# Reading an antibody interface on a BrnT toxin

An arginine sits on a strand of the target, a BrnT family toxin from Caulobacter, with aromatic rings from an antibody Fv gathered against it. That Fv is our starting binder. Its structures and binding effects, however plausible, are all computed and have not been measured.

Target: MQFDVQFDPAKNQANIAKHGVSLERAPEMDIRAVLVDERHDYGEVRYRALGFIDGVAHCLVFTDRQGELRAISLRRAHQKEMKRYVSQANG

Starting binder: VH: DVQLVESGGGLVQPGGSRKLSCAASGFTFSLSNMHWVRQAPEMGLEWVAYINAFGVIIYYGDTVKGRFTISRDNPKNTLFLQMTSLRSEDTAMYYCARESLPPGGYLTYMAYWGQGTSVTVSS VL: NIMLTQSPSSLAVSAGERVTMSCKSTQSLYNEDFDIVWLAWYQQKPGQSPKLLIYWAKYRHSGVPDRFTGSGSGTDFTLTINSVQPEDLAVYYCHQYYYGDTFGGGTKLEIK

This is the structural model for those sequences.
Amino acid sequence: MQFDVQFDPAKNQANIAKHGVSLERAPEMDIRAVLVDERHDYGEVRYRALGFIDGVAHCLVFTDRQGELRAISLRRAHQKEMKRYVSQANG
Amino acid sequence: DVQLVESGGGLVQPGGSRKLSCAASGFTFSLSNMHWVRQAPEMGLEWVAYINAFGVIIYYGDTVKGRFTISRDNPKNTLFLQMTSLRSEDTAMYYCARESLPPGGYLTYMAYWGQGTSVTVSS
Amino acid sequence: NIMLTQSPSSLAVSAGERVTMSCKSTQSLYNEDFDIVWLAWYQQKPGQSPKLLIYWAKYRHSGVPDRFTGSGSGTDFTLTINSVQPEDLAVYYCHQYYYGDTFGGGTKLEIK
Repeated sequence: MQFDVQFDPAKNQANIAKHGVSLERAPEMDIRAVLVDERHDYGEVRYRALGFIDGVAHCLVFTDRQGELRAISLRRAHQKEMKRYVSQANG
Repeated sequence: DVQLVESGGGLVQPGGSRKLSCAASGFTFSLSNMHWVRQAPEMGLEWVAYINAFGVIIYYGDTVKGRFTISRDNPKNTLFLQMTSLRSEDTAMYYCARESLPPGGYLTYMAYWGQGTSVTVSS
Repeated sequence: NIMLTQSPSSLAVSAGERVTMSCKSTQSLYNEDFDIVWLAWYQQKPGQSPKLLIYWAKYRHSGVPDRFTGSGSGTDFTLTINSVQPEDLAVYYCHQYYYGDTFGGGTKLEIK
């Protein structure tokens, strides 16, 4: 697929162990909200996306390098997290 | 500023094929879910197709399923609609539309629309 | 599929009057995870592409005059124009994004 999201296999193993979700599933995410993650100087721009995989809320952290997407972490999201994003965008 | 420019329309015979393009600029295309929407002359809006930012989740309207294919080229900031087996009822203005995905923002429905490209299916 | 029914199909009013139009969905458009409603309103002036007016049922898009107000929840939604202006001549569409994508049939607003 031309839009395959890249990732480090070692990071994927860690993500599966920690969160029970493979980074391979990142392209299945229907992104509904995006925040730029500026909490630290990562040396590159990072995004925190909230959305759904198979109707289940998820949080994806990734980078975008001129259209080349690299997944960093993927986990289920809590309802508080989803609602906080909406409150911050409107408030 | 956000810009969406459709191209590739024109006159085509029934049963023919046509590939529409939508050139995107002024936003991060690779983070944006995209749509095609059409409007037949003197008619309302009809949703045609959806593709998520990663090009993996794709949906079609019932009237075009099996005949149209939505795709995207994220490195080139371009959205496509490949139309085949065209019928007279496919005659319409075709718009590409972007969901709003600004950094630090929230999704709205189709916030930005192109000006459209006209497809006429006639013998 | 979720169907949207708009009413009336058309109406004509004098400038300065208040206008209300309806959009009804065959199922709820409320999303519990975001605590929002996936319903938008679009304005299409003659010869132009559609423009977003209202998102999440009640929030005005940037640049939309405050005379436009969206309301409703669940399945019943209303767009109100508190003091219609001549430039509001348009067709107004509701659109749902909860499951698939569906437009209502539109409400045509004319100024007498």

H: and L: mark the binder's heavy and light chains, each numbered sequentially. Unprefixed residues, such as that arginine, Arg32, belong to the target. Each candidate is made from, and compared with, the parent: the best design so far.

## H:p.Thr28Glu, H:p.Ile57Tyr and L:p.Phe34Ile

H:Thr28 has no stable contact, H:Ile57 touches Glu28, and L:Phe34 rests against Arg32, Phe52, Met82 and Val86. Is this a predicted gain-of-binding variant?

Result: No, it is predicted to lose binding.

The candidate has no reliable pose, so contacts cannot explain the loss. Removing a well-surrounded ring is one suspect.

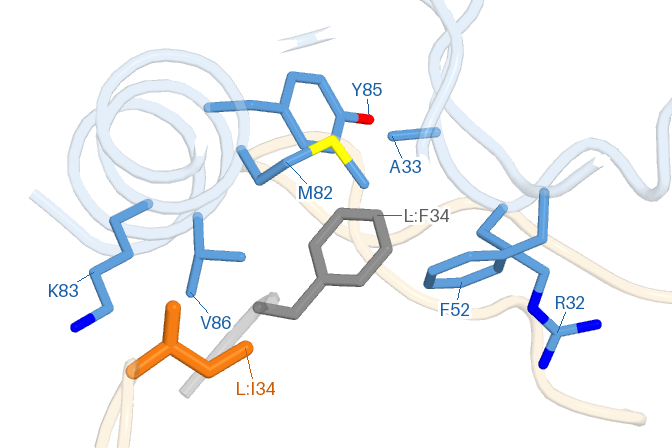
L:p.Phe34Ile overlaid on the parent's pose near Arg32, Phe52 and Met82, with the old side chain gray, the new one orange and target residues blue. Here and below, any dashes link polar atoms that lie close in one sampled model; the description keeps to bonds found in a majority of the models.

## H:p.Leu31Ile, H:p.Tyr106Leu and L:p.Glu32Ser

H:Leu31 meets Tyr47 and Phe62, H:Tyr106 leans on Tyr85, and the backbone of L:Glu32 hydrogen-bonds to Gln79. Do these mutations improve predicted affinity?

Result: Yes, it improves, and this candidate becomes the parent.

H:Ile31 and L:Ser32 preserve their predecessors' contacts, while H:Leu106 makes a backbone hydrogen bond to Tyr85. L:Tyr97 and L:Tyr98 gain backbone bonds to Arg32, though H:Tyr50 loses its bond to Asp30. The loops may settle better, but no single mutation can take credit.

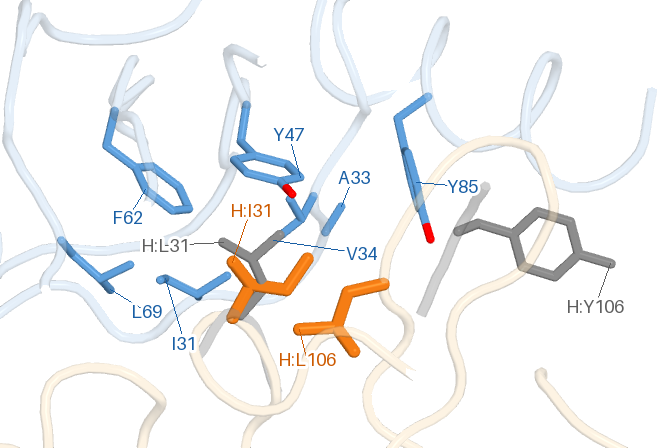
H:p.Tyr106Leu and H:p.Leu31Ile near Tyr85, Tyr47 and Phe62, with the old binder overlaid on the new pose.

## L:p.Phe34Trp

In CDR-L1, L:Phe34 now nestles among Arg32, Ala33, Leu50, Phe52, Met82, Tyr85 and Val86. Is the tryptophan variant predicted to be the better binder?

Result: No, it is predicted to be worse.

Tryptophan loses Leu50 and Tyr85. L:Asp33 trades its Phe52 contact for a hydrogen bond to Gln79, and L:Tyr98 releases Arg32. The larger ring probably fits this pocket awkwardly.

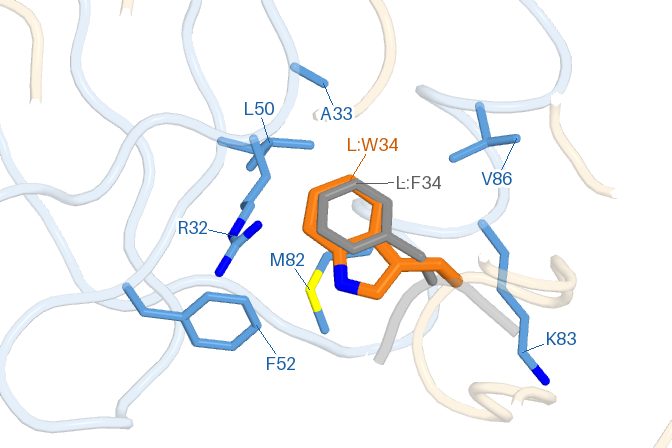
L:p.Phe34Trp among Arg32, Leu50, Phe52 and Met82.

## H:p.Ile57Leu and L:p.Ile36Val

H:Ile57 lies along Glu28, Met29 and Asp30, and L:Ile36 touches Val86. Does predicted binding go down after these mutations?

Result: No, it rises substantially, giving us a new parent.

H:Leu57 touches only Asp30, and L:Val36 stays on Val86. Both remain hydrophobic with altered shapes, which might ease crowding, but the contacts do not explain so large a gain.

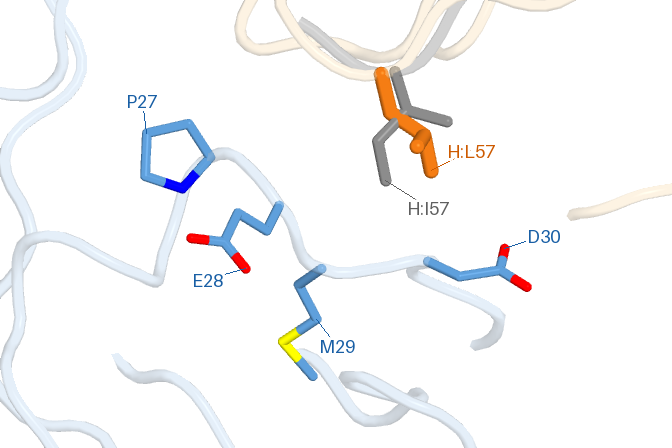
H:p.Ile57Leu beside Glu28, Met29 and Asp30.

## H:p.Ile31Val and L:p.Asp33Tyr

H:Ile31 sits against Tyr47 and Phe62, and L:Asp33 against Phe52 and Met82. What does this pair do to the modelled strength of the complex?

Result: It weakens the complex.

Both keep their partners, with H:Val31 adding Val34 and L:Tyr33 adding Ala57 and Gln79. However, L:Phe34 loses Ala33. The bulky tyrosine may disturb its neighbor, or valine may fill its space less well. Extra contacts do not guarantee a better fit.

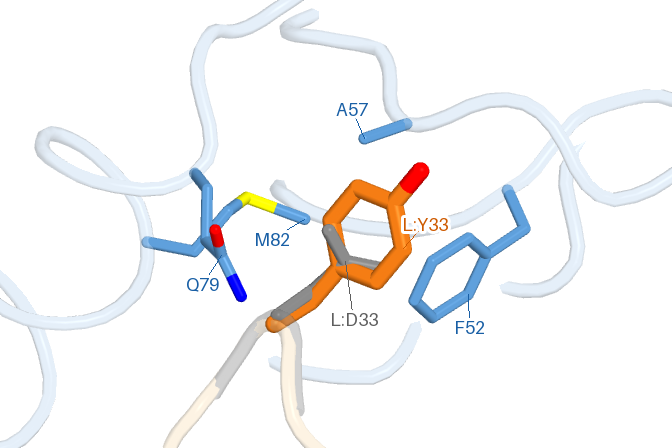
L:p.Asp33Tyr near Phe52, Ala57, Gln79 and Met82.

## H:p.Leu57Lys, L:p.Asp33Asn and L:p.Asp101Phe

H:Leu57 touches Asp30, L:Asp33 touches Phe52 and Met82, and L:Asp101 has no lasting partner. Should we expect a gain of binding?

Result: No, the prediction is a large loss.

H:Lys57 reaches Glu28 and Asp30, L:Asn33 keeps only Phe52, and L:Phe101 finds no partner. L:Phe34 slips from Ala33 and Leu50, and H:Leu107 from the target's Ile31. Placing lysine near acidic residues apparently fails to offset the poorer packing.

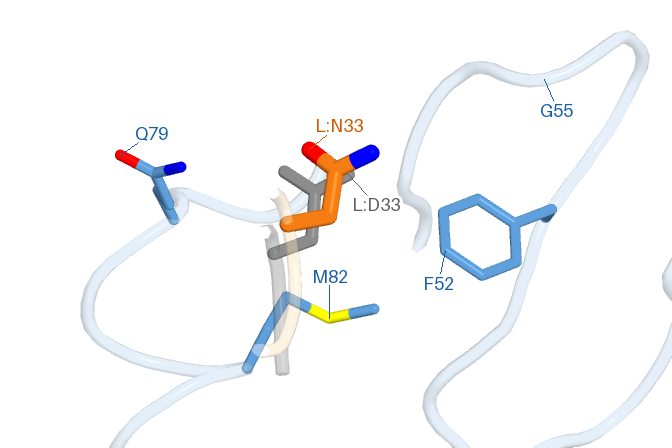
L:p.Asp33Asn near Phe52 and Met82.

## L:p.Phe34Trp on the current parent

This parent's L:Phe34 contacts Arg32, Ala33, Leu50, Phe52, Met82 and Val86. Does tryptophan improve predicted affinity in this background?

Result: No, it drops.

The ring keeps those partners and adds Tyr85, but L:Asp33 loses Met82 and H:Pro102 loses Val34. In both backgrounds, the extra bulk seems to come at the expense of other contacts.

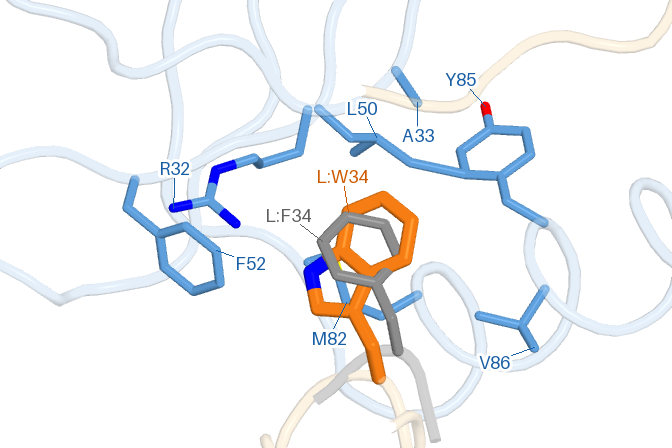
L:p.Phe34Trp among Arg32, Phe52, Met82 and Tyr85.

## H:p.Ile31Asp

H:Ile31, in CDR-H1, lies against the rings of Tyr47 and Phe62. Is aspartate predicted to make the better binder?

Result: No, it is predicted to be far worse.

Aspartate holds no stable contact, and the pose shifts. H:Phe54 leaves Val5 for Val34, Leu35 and Val36, while hydrogen bonds from H:Ser30 to Asp64 and H:Asn52 to Pro27 disappear. Burying a charge against this aromatic patch is probably too costly.

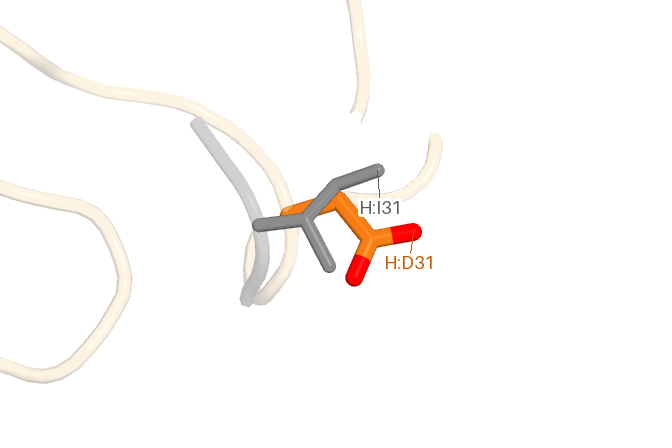
H:p.Ile31Asp, with the old binder overlaid on the new pose.

## H:p.Ser30Glu and H:p.Phe54Ile

H:Ser30 hydrogen-bonds to Asp64 and touches Gly67. H:Phe54 sits among Val5, Ala26, Pro27, Ile31, Leu60 and Leu69. Does predicted binding fall with these mutations?

Result: Yes, it falls sharply.

No dependable pose emerges. Glutamate could repel Asp64, and isoleucine could underfill the hydrophobic pocket, but this candidate cannot separate those possibilities.

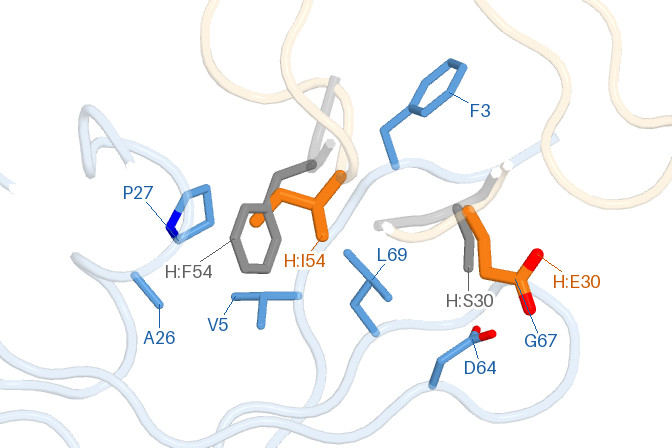
H:p.Phe54Ile and H:p.Ser30Glu overlaid on the parent's pose near Val5, Pro27, Asp64 and Leu69.

## H:p.Gly55Val and L:p.Trp38Asp

H:Gly55 has no stable contact, while L:Trp38 lies against Arg32. What happens to the computed strength of the complex?

Result: It weakens greatly.

Neither replacement engages the target, so aspartate forms no salt bridge with Arg32. H:Asn52 loses its bond to Pro27, H:Phe54 loses Ala26, and L:Asp33 loses Met82. The arginine may prefer a broad ring, and valine may strain a loop that relies on glycine's flexibility.

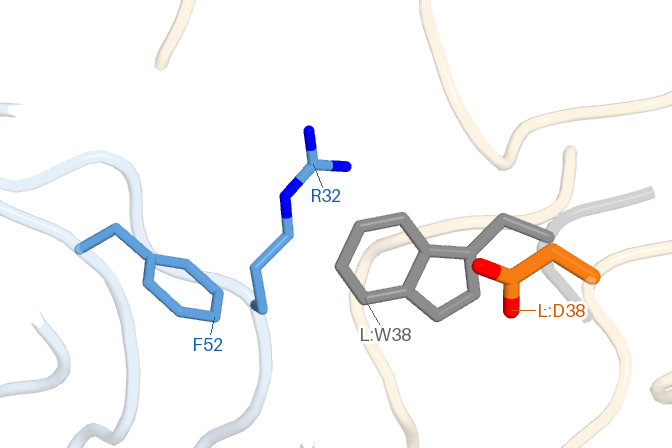
L:p.Trp38Asp near Arg32 and Phe52.

## L:p.Ser32Thr, L:p.Phe34Asn and L:p.Tyr59Ile

L:Ser32 bonds to Gln79 through its backbone, L:Phe34 fills the pocket by Phe52, and L:Tyr59 rests on Asn90. Is this variant predicted to gain binding?

Result: No, it is predicted to lose a great deal.

L:Thr32 keeps the bond, but L:Asn34 retains only Met82 and L:Ile59 just grazes Asn90. New hydrogen bonds appear elsewhere, to Asp30 and Val34. They probably cannot compensate for putting a small polar group in a largely hydrophobic pocket.

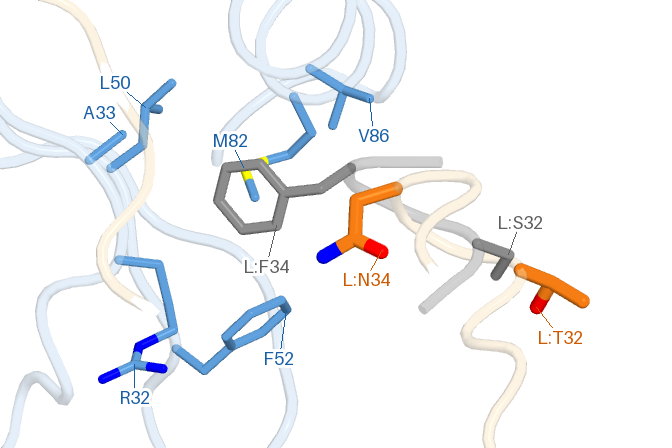
L:p.Phe34Asn and L:p.Ser32Thr, with Arg32, Leu50, Phe52 and Met82.

## H:p.Pro102Asp and L:p.Tyr55Lys

H:Pro102 touches Val34 and Leu35, and the framework residue L:Tyr55 hydrogen-bonds to Asn90. Do these mutations improve the expected affinity?

Result: No, expected affinity drops.

Neither charged replacement holds a contact. H:Leu101 picks up Val34, but L:Trp56 loses Val86. The lost nonpolar packing and the lost hydrogen bond could both contribute.

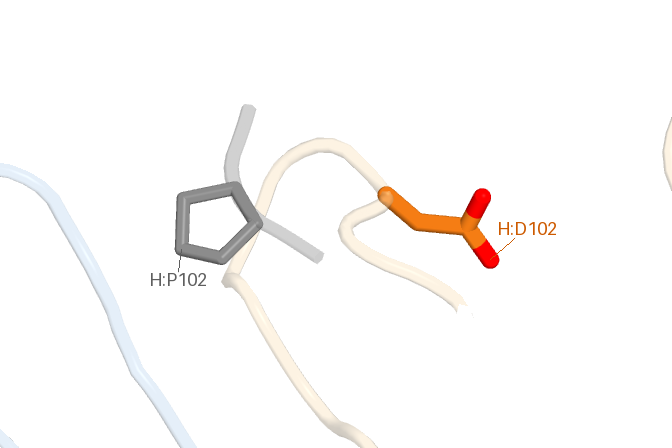
H:p.Pro102Asp, with the old binder overlaid on the new pose.

## H:p.Leu57His and H:p.Leu106Arg

H:Leu57 meets Asp30, while H:Leu106 in CDR-H3 lies against Ala33, Val86 and Ala89. Is this candidate predicted to be the better binder?

Result: No, it is predicted to be worse.

Histidine stays on Asp30, but arginine finds no stable partner. H:Leu107 loses its backbone bond to Arg32, although L:Trp56 gains Tyr85. A long, charged side chain probably suits leucine's nonpolar surroundings poorly.

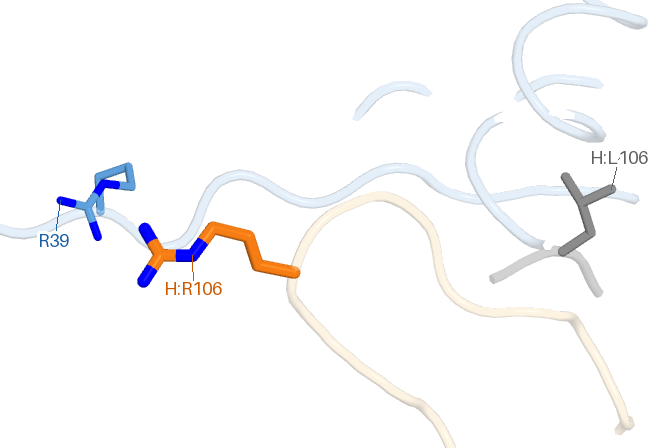
H:p.Leu106Arg and the target's Arg39, with the old binder overlaid on the new pose.

## L:p.Tyr97Phe

L:Tyr97, in CDR-L3, hydrogen-bonds to Arg32 through its backbone. Does predicted binding go down without the side-chain hydroxyl?

Result: No, it stays about level, and the parent is kept.

Phenylalanine makes the same backbone bond, which suggests that the hydroxyl adds little.

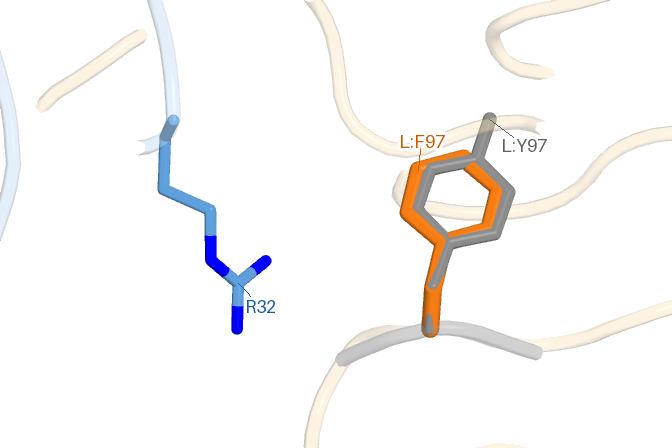
L:p.Tyr97Phe beside Arg32.

## H:p.Ser30Ala, H:p.Leu106Val and L:p.Tyr98Asn

H:Ser30 contacts Asp64 and Gly67, H:Leu106 touches Ala33, Val86 and Ala89, and the backbone of L:Tyr98 bonds to Arg32. What do these mutations do to the complex's predicted strength?

Result: Nothing notable, so the parent stays.

H:Ala30 keeps Gly67 without the Asp64 bond, and L:Asn98 preserves the Arg32 bond. H:Val106 touches Ala33 and Val34 and makes backbone bonds to Val34 and Tyr85, while H:Pro102 and H:Leu107 lose contacts. Gains and losses may cancel.

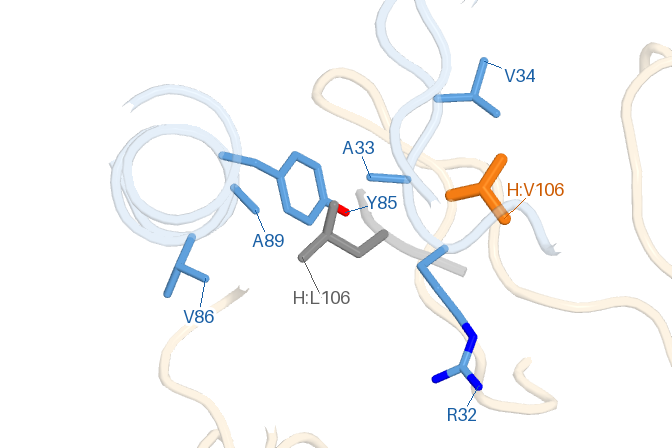
H:p.Leu106Val near Ala33, Val34 and Tyr85.

## H:p.Asn33Gln

H:Asn33, in CDR-H1, now only brushes the target's Ile31. Is the glutamine variant a predicted gain of binding?

Result: Yes, it is predicted to gain, and it becomes the parent.

Glutamine settles against Ile31, probably because its extra methylene extends its reach. The gain comes even though H:Leu106 loses Ala33 and H:Leu107 loses both Ile31 and its backbone bond to Arg32.

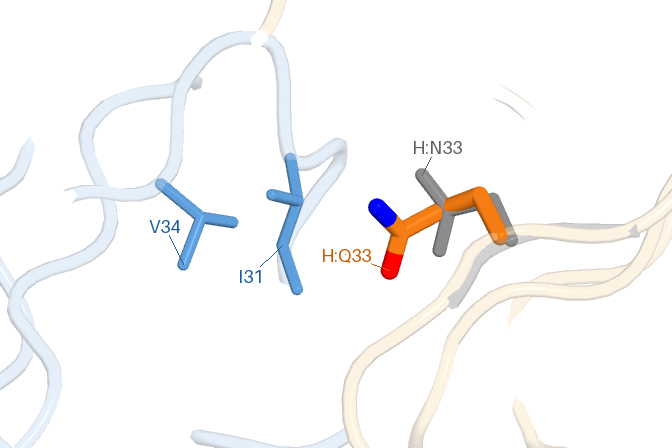
H:p.Asn33Gln beside the target's Ile31 and Val34.

## The resulting design and the target's preferences

That candidate is the best overall, predicted to bind far better than the start, with a confidently modelled interface. It carries H:p.Leu31Ile, H:p.Asn33Gln, H:p.Ile57Leu, H:p.Tyr106Leu, L:p.Glu32Ser and L:p.Ile36Val.

Final binder: VH: DVQLVESGGGLVQPGGSRKLSCAASGFTFSISQMHWVRQAPEMGLEWVAYINAFGVLIYYGDTVKGRFTISRDNPKNTLFLQMTSLRSEDTAMYYCARESLPPGGLLTYMAYWGQGTSVTVSS VL: NIMLTQSPSSLAVSAGERVTMSCKSTQSLYNSDFDVVWLAWYQQKPGQSPKLLIYWAKYRHSGVPDRFTGSGSGTDFTLTINSVQPEDLAVYYCHQYYYGDTFGGGTKLEIK

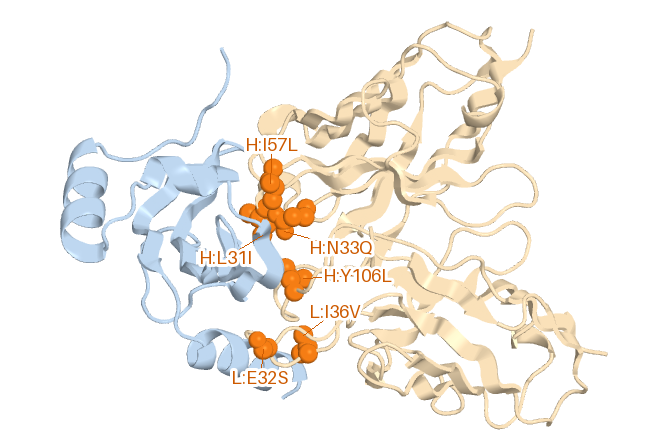
The whole final complex, with the target pale blue, the binder pale orange and side chains that differ from the start as orange spheres.

The predictions favor phenylalanine at L:34, between Arg32, Phe52 and Met82, and a branched hydrophobic residue such as H:Ile31 against Tyr47 and Phe62. They also favor H:Gln33 reaching the target's Ile31. Evidence from combined mutations supports keeping H:Phe54 in its hydrophobic pocket and L:Trp38 on Arg32, with aliphatic residues at H:57, H:106 and L:36. L:97 and L:98 hold Arg32 through their backbones and appear more tolerant of change.

The predictions argue against extra bulk at L:34, charges on the nonpolar patches, and giving up a well-seated ring in the hope of a salt bridge. On this surface, they mostly favor small adjustments of shape and reach.